# Substitutions in a minibinder against an Enterobacterales ATP-binding protein

The target was an ATP-binding protein from Enterobacterales, possibly a single domain of it.

Target sequence: MANVFDNMAGRMDELTAKRLGRTVTINGDEHIAVESHLLPELGPVAGDGINLVIFSAGYQSARGDEVIYKSQVYTVTRWLLFNGKPQIWIEEVTGDD

Starting minibinder: MKYYEEKMLKKAKENLDEKDYKKLKKIIEEVAELVAEIMDEDRDEISEKEKEDLFRKLMAYGLKQFVFAPKTNETEKVMYMIIDEILLP

The predicted pose of the binder on its target:
């Protein structure tokens, strides 16, 4: 039973990315991401910045990845998998100090 | 399917104030609409018992994924209550 559920979940992911997704550049490649600042137990965490889930295939997350999002440059500081997709925490690279 | 949607909304209403209920209700309805759209494409290949099971699993998947929509800590707690008690007991 491979896997009517997995196929349907994939279609849901496509629709979610279409409805809520925004283009992001990671290490020079374009991806589709959805903001996930809705993790309330982490709350607004000073210095951790933005939390994204990546809905495009082919991204292997690594700490230190360069992310360009909303015309700003960030670095990945933490990641995990969410529903099989990379979820990354990014912090702005301002260059000050 | 309508039965599960009604149970989810009742649970949300019982456990949230009106402001938070309206937020979770919107999420539940949007996920249910997506699930229905997806399942309609494959309707003829799925038995009625399989449809019920897939609806519950897809609702749980979608509710967790829509955690990115605006919601409060209270609506998130009740969302996981809905998943644990109604969708995936």
């Amino acid at each position: 039973m491979a896997n009517v559920f997995d196929n349907m979940a994939g279609r849901m992911d496509e629709l979610t990315a279409k409805r809520l997704g925004r283009t992001v550049t990671i290490n020079g490649d374009e991806h589709i991401a959805v903001e996930s600042h809705l993790l309330p137990e982490l709350g607004p965490v000073a210095g951790d910045g933005i939390n994204l889930v990546i809905f495009s295939a082919g991204y292997q997350s690594a700490r230190g990845d360069e992310v360009i999002y909303k015309s700003q440059v960030y670095t990945v500081t933490r990641w995990l998998l969410f529903n099989g997709k990379p979820q990354i925490w990014i912090e702005e690279v301002t260059g000050d100090d | 399917m309508k039965y599960y949607e009604e149970k989810m909304l009742k649970k949300a209403k019982e456990n949230l104030d009106e402001k938070d209920y309206k937020k979770l209700k919107k999420i539940i309805e949007e996920v249910a609409e997506l699930v229905a759209e997806i399942m309609d494409e494959d309707r003829d290949e799925i038995s009625e018992k399989e449809k019920e099971d897939l609806f519950r699993k897809l609702m749980a998947y979608g509710l967790k994924q829509f955690v990115f929509a605006p919601k409060t800590n209270e609506t998130e707690k009740v969302m996981y209550m809905i998943i644990d008690e109604i969708l995936l007991p």

All structures and effects described here are computational predictions, and real binding may differ.

## 1. F68Q

The first mutant put glutamine in place of F68, whose ring on binder helix 3 lay against target V34, E35, S36, V53 and F82. Predicted affinity hardly moved, and the starting sequence remained the working design. Glutamine only grazed target E35, S36 and H37, suggesting that the ring contributed little in this background.

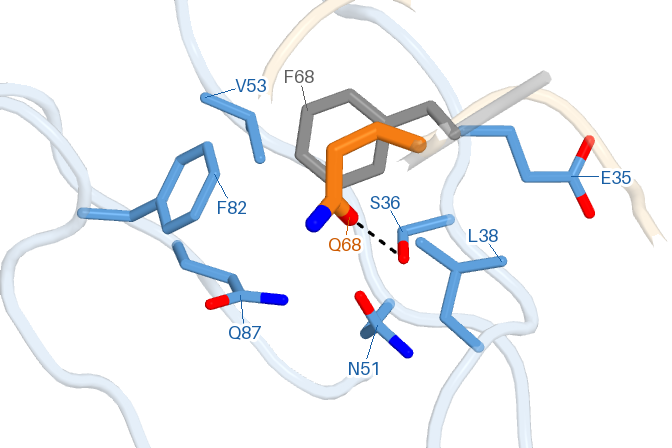
F68Q near target S36, V53 and F82, with the old side chain gray, the new one orange and target residues blue. These views use one predicted model apiece and draw its polar contacts as dashes; the discussion ignores those that don't recur across predictions.

## 2. K57L

Binder K57, also on helix 3, rested against target F5 and was changed to leucine. The substitution was predicted to be tolerated, without benefit, and was not kept. Leucine met the same ring, so either aliphatic stretch could apparently cover it.

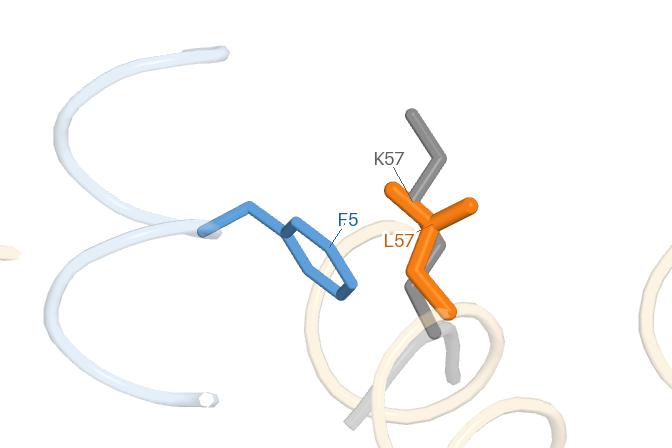
K57L beside target F5.

## 3. I38K

On binder helix 2, lysine replaced I38, which sat among target M8, R11, M12 and L15. The mutant performed much like the working design in silico, and isoleucine stayed. Lysine retained only the contact with target R11. The contacts did not explain why giving up hydrophobic packing cost so little.

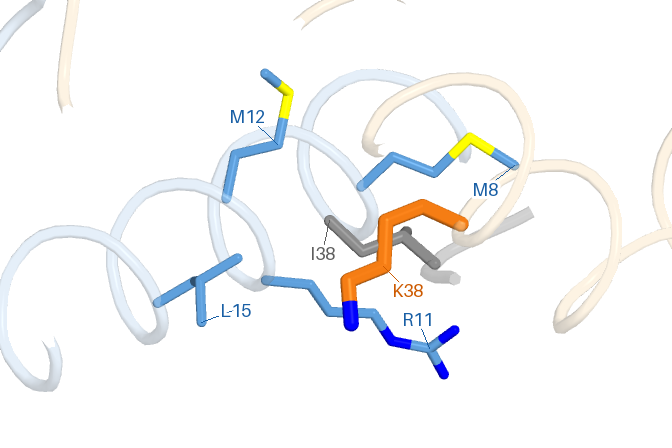
I38K among target M8, R11, M12 and L15.

## 4. K64E/F68K

This pair altered binder K64, which brushed target F82 and N83, and F68, whose contacts included target V53 and F82. Predicted affinity was essentially unchanged, so neither substitution was retained. The binder shifted, with both new side chains reaching target F82. Binder E37 gained a salt bridge to target R19 while binder Q65 lost its hydrogen bond to target T16, so gains and losses may have cancelled.

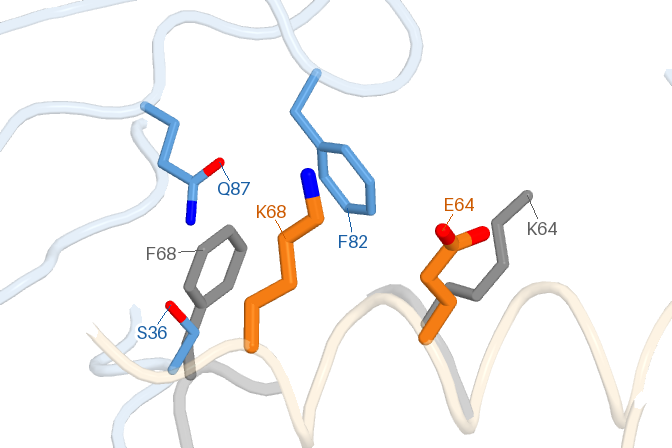
K64E/F68K near target S36, F82 and Q87, with the old binder superposed on the new pose.

## 5. D42F

Phenylalanine replaced binder D42, a helix 2 residue that touched target M8 and formed a salt bridge with R11. Predicted affinity rose, and D42F entered the working design. The ring lay against target N7, M8 and R11, and binder L58 gained contact with target M12. Covering the methionine and the arginine's aliphatic stem probably outweighed the lost charge pair, especially as binder E41 still paired with target R11.

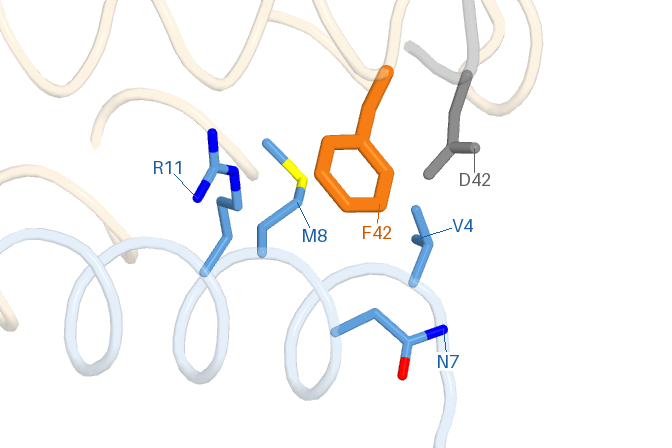
D42F alongside target V4, N7, M8 and R11.

## 6. Q65M

Binder Q65, on helix 3, hydrogen-bonded to target T16 and K85 and leaned on F55 and F82. Exchanging it for methionine was predicted to be neutral, and glutamine stayed. Methionine made only a packing contact with target T16. Its flexible chain may have fitted well enough to offset the lost hydrogen bonds.

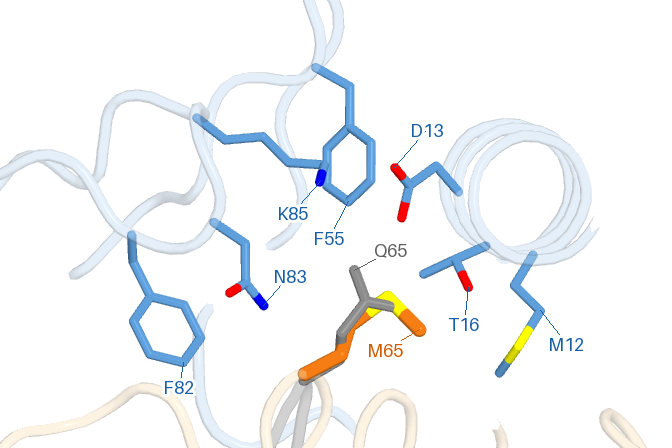
Q65M with target T16, F55, F82 and K85.

## 7. F68K

Lysine was next tried alone at binder position 68, where the ring now met target S36, V53 and F82. The mutant matched the working design in silico and was set aside. Lysine made only glancing approaches to target S36, N51, Q87 and W89, again implying that the ring was dispensable at this stage.

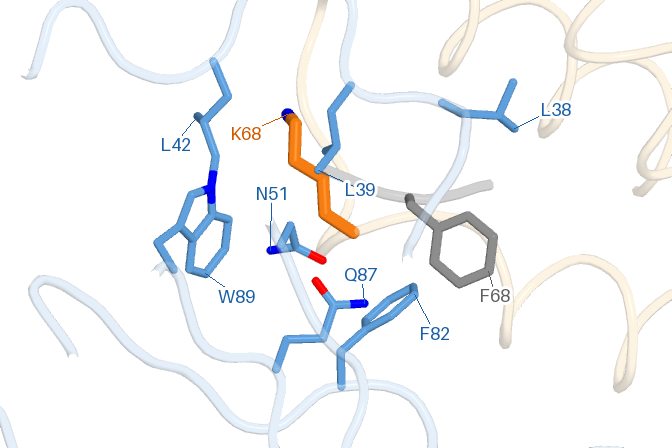
F68K near target N51, F82, Q87 and W89.

## 8. P70L

Leucine replaced P70, a residue in binder helix 3 with no persistent target contact. This was predicted to stabilize the complex greatly, and it was carried forward with D42F. Leucine itself merely brushed target H37. Elsewhere, binder E30 gained a salt bridge to target R19, binder Q65 a hydrogen bond to target N83, and binder F68 a contact with target V34. Proline restricts the backbone and lacks an amide hydrogen, so its removal plausibly let the helix settle better against the target.

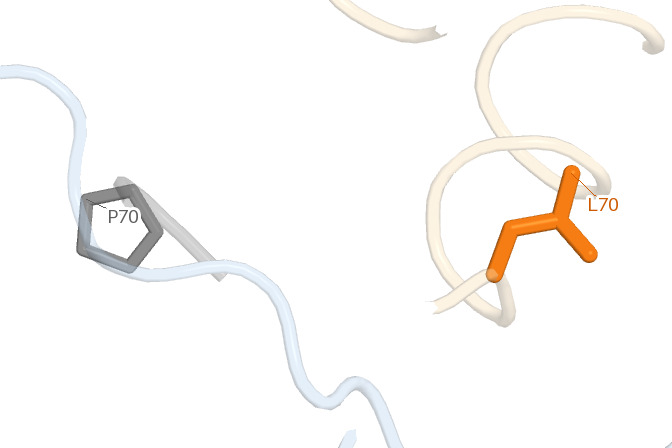
P70L with the old binder superposed on the new pose and no target residue near enough to draw.

## 9. F68K

The same lysine substitution was made in the P70L background. Here binder F68 lay against target V34, S36, N51, V53 and F82, and its backbone hydrogen-bonded to S36. Predicted affinity fell, and phenylalanine was retained. Lysine contacted target S36, L38 and F82 and made a main-chain hydrogen bond with H37, but left the valines. Given the earlier neutral results, the ring seemed to matter only once P70L had changed its seating.

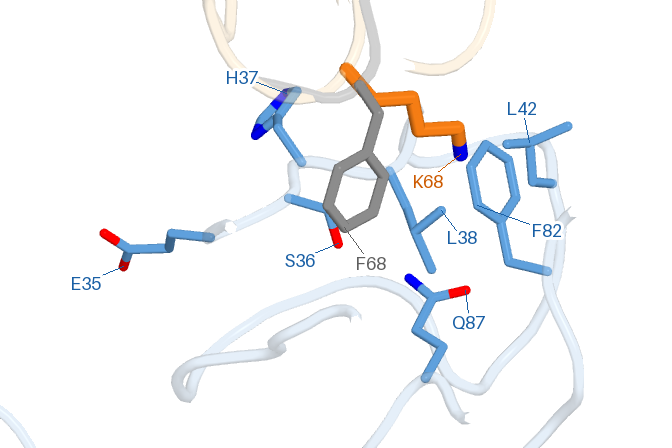
F68K with target S36, H37, L38 and F82.

## 10. A69S/K71G

These substitutions flanked binder L70. A69 lightly touched target L20, V34 and E35, while K71, in the following loop, skimmed target H37 and L38. The double mutant outperformed the working design in silico and replaced it. The serine's backbone hydrogen-bonded to target H37, while glycine remained peripheral. Binder L70 now reached target L20, and binder N73 bonded to the backbone of target L39. Glycine's flexibility may have helped the segment adjust, but neither substitution was tested alone.

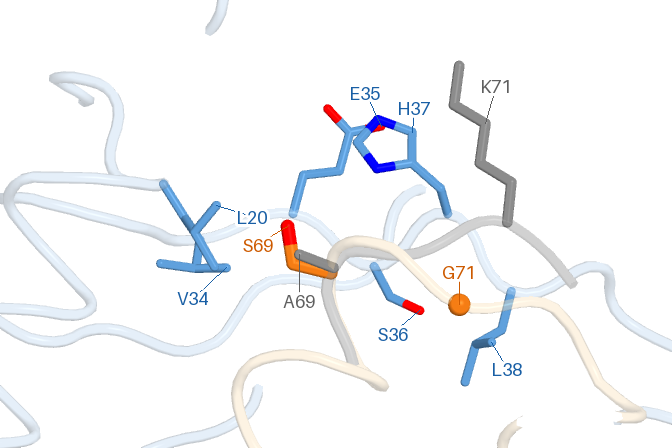
A69S/K71G near target L20, H37 and L38.

## 11. L34I

Binder L34, which faced target M12, L15 and R19 from helix 2, became isoleucine. Predicted affinity held steady, and leucine was kept. Isoleucine reached the same partners, suggesting that this patch accepted either branching pattern.

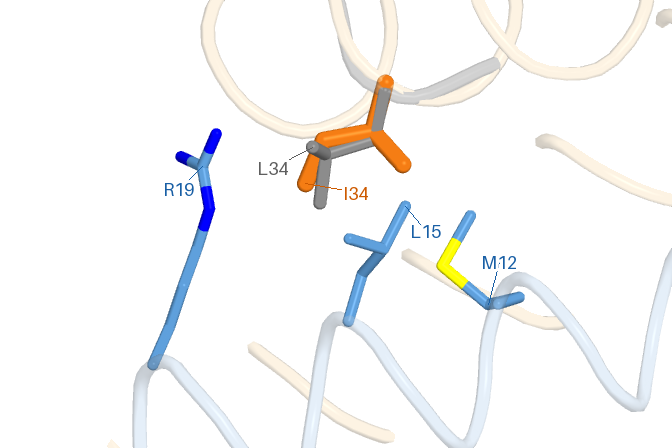
L34I facing target M12, L15 and R19.

## 12. Y61R

Arginine replaced Y61 on binder helix 3. The tyrosine contacted target F5, A9 and M12 and hydrogen-bonded with D13, N83 and K85. The substitution was predicted to be damaging and was dropped. Arginine formed a salt bridge with target D13 and still reached A9 and N83, but lost F5 and M12 and brought its positive charge near target K85. A ring with a neutral polar tip probably suited this mixed site better.

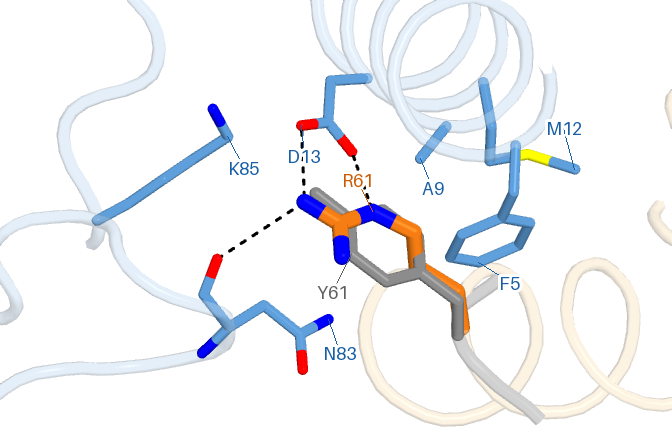
Y61R among target F5, A9, M12, D13, N83 and K85.

## 13. V31M/K64Y

This mutant enlarged binder V31, on helix 2 at the fringe of target M12, and replaced binder K64, which hydrogen-bonded to target N83. Predicted affinity was far lower, and the working design stood. Methionine reached target M12 and tyrosine met F82, but the lysine's bond disappeared. So did the links from binder E30 to target R19 and from binder Q65 to target T16. Added bulk may have disturbed these polar contacts, though the blame could not be assigned to either substitution.

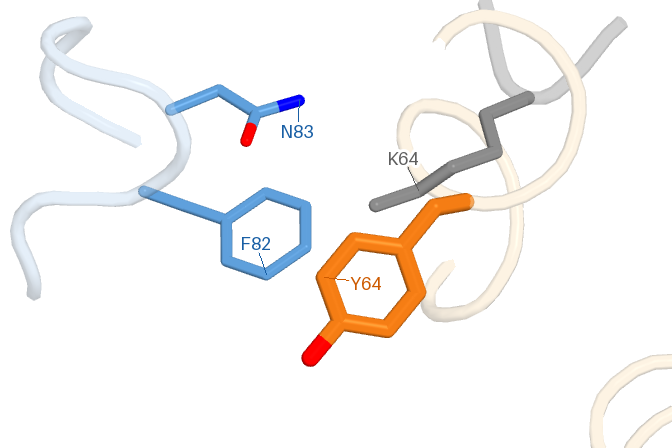
K64Y beside target F82 and N83.

## 14. S69T/N73Y

Binder S69 bonded through its backbone to target H37, and N73, on binder helix 4, bonded to the backbone of target L39. With threonine and tyrosine in their places, the mutant underperformed in silico and was discarded. Threonine touched target L20, tyrosine found no lasting partner, and both hydrogen bonds were gone. A looser hold on this target loop was the likely cause, and either substitution could have contributed.

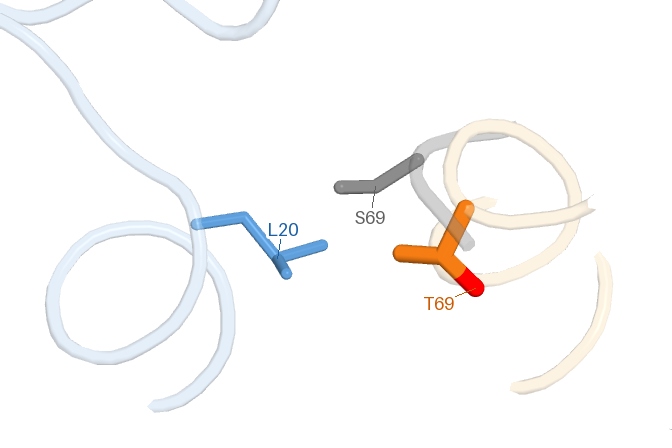
S69T beside target L20, with the old binder superposed on the new pose.

## 15. E30V

Valine replaced E30 on binder helix 2, the salt-bridge partner of target R19. The change was predicted to destabilize the complex severely, so glutamate stayed. Valine made no consistent target contact, and binder L34 and L58 both lost target M12. Binder E37 paired with target R19 instead, which suggested that the position of the bridge mattered, perhaps because it kept the neighboring hydrophobic residues aligned.

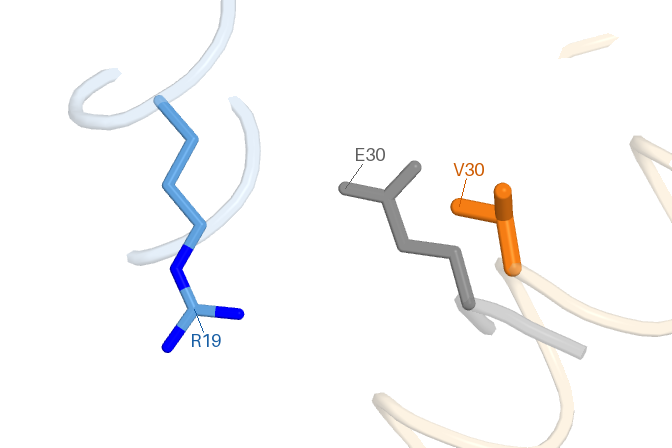
E30V next to target R19.

## 16. L54Y

Binder L54, lying against target V4, F5 and M8 from helix 3, was changed to tyrosine. This was predicted to be tolerated but no more, and was not adopted. Tyrosine kept the same partners and binder E45 gained contact with target V4, so this end of the site apparently had room to spare.

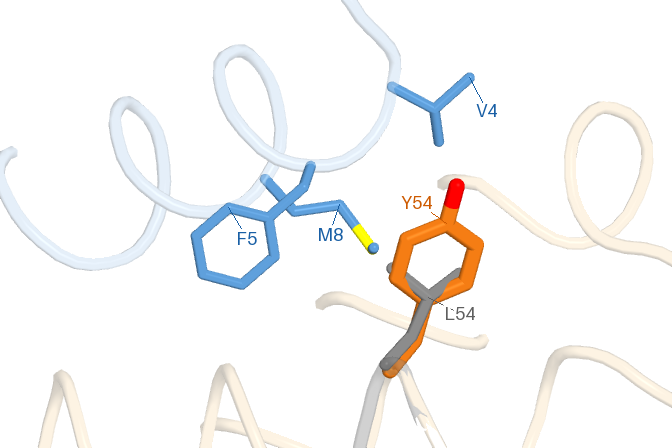
L54Y against target V4, F5 and M8.

## 17. Q65L

Leucine replaced binder Q65, which by now hydrogen-bonded to target D13, T16, N83 and K85 and rested on F55 and F82. Predicted affinity fell sharply, and glutamine was retained. Leucine touched only target T16, while binder Y61 and K64 lost interactions with target N83. Methionine had been tolerated earlier, so either the polar network had since become more important or branched leucine fitted worse than a flexible chain.

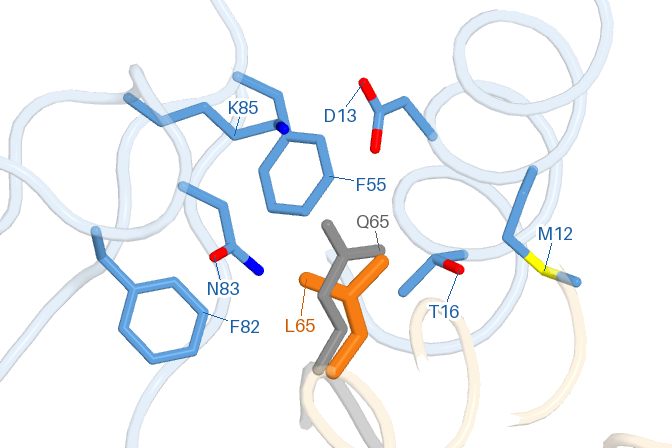
Q65L among target D13, T16, F55, F82, N83 and K85.

## The final design and what the target favors

The best design was mutant 10, carrying D42F/A69S/P70L/K71G. It far outperformed the starting sequence in silico, and its interface was predicted with confidence.

Final sequence: MKYYEEKMLKKAKENLDEKDYKKLKKIIEEVAELVAEIMDEFRDEISEKEKEDLFRKLMAYGLKQFVFSLGTNETEKVMYMIIDEILLP

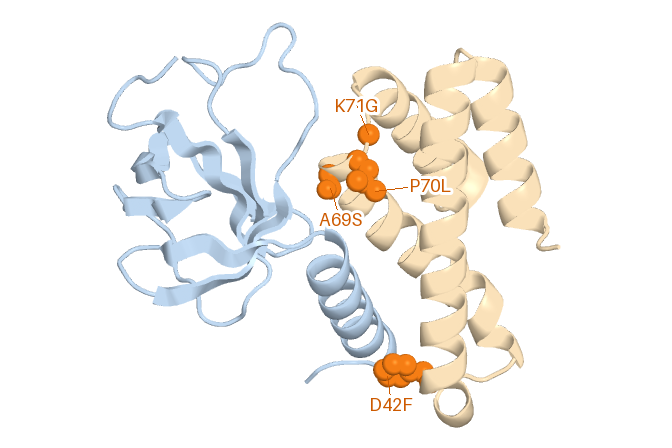
The whole final complex, with the target pale blue, the binder pale orange and side chains that differ from the start as orange spheres.

The predictions favored hydrophobic cover for the target's helical face at F5, M8, M12 and L15, supplied by binder L34, I38, F42, L54 and L58. An aromatic ring was preferred to aspartate at binder position 42, whereas positions 34, 38, 54 and 57 accepted the alternatives tried.

Around this face, they favored specific polar partners: an acid at binder position 30 for target R19, and tyrosine at 61 and glutamine at 65 for target D13, N83 and K85. Near the target loop from S36 to L39, they preferred binder leucine over proline at 70, then phenylalanine at 68, with serine at 69 and glycine at 71 supported only as a pair.

With that arrangement in place, the predictions argued against positive charges at binder positions 61 and 68, branched nonpolar residues at 30 and 65, and the bulkier pairs V31M/K64Y and S69T/N73Y, which traded away hydrogen bonds to the target's loops.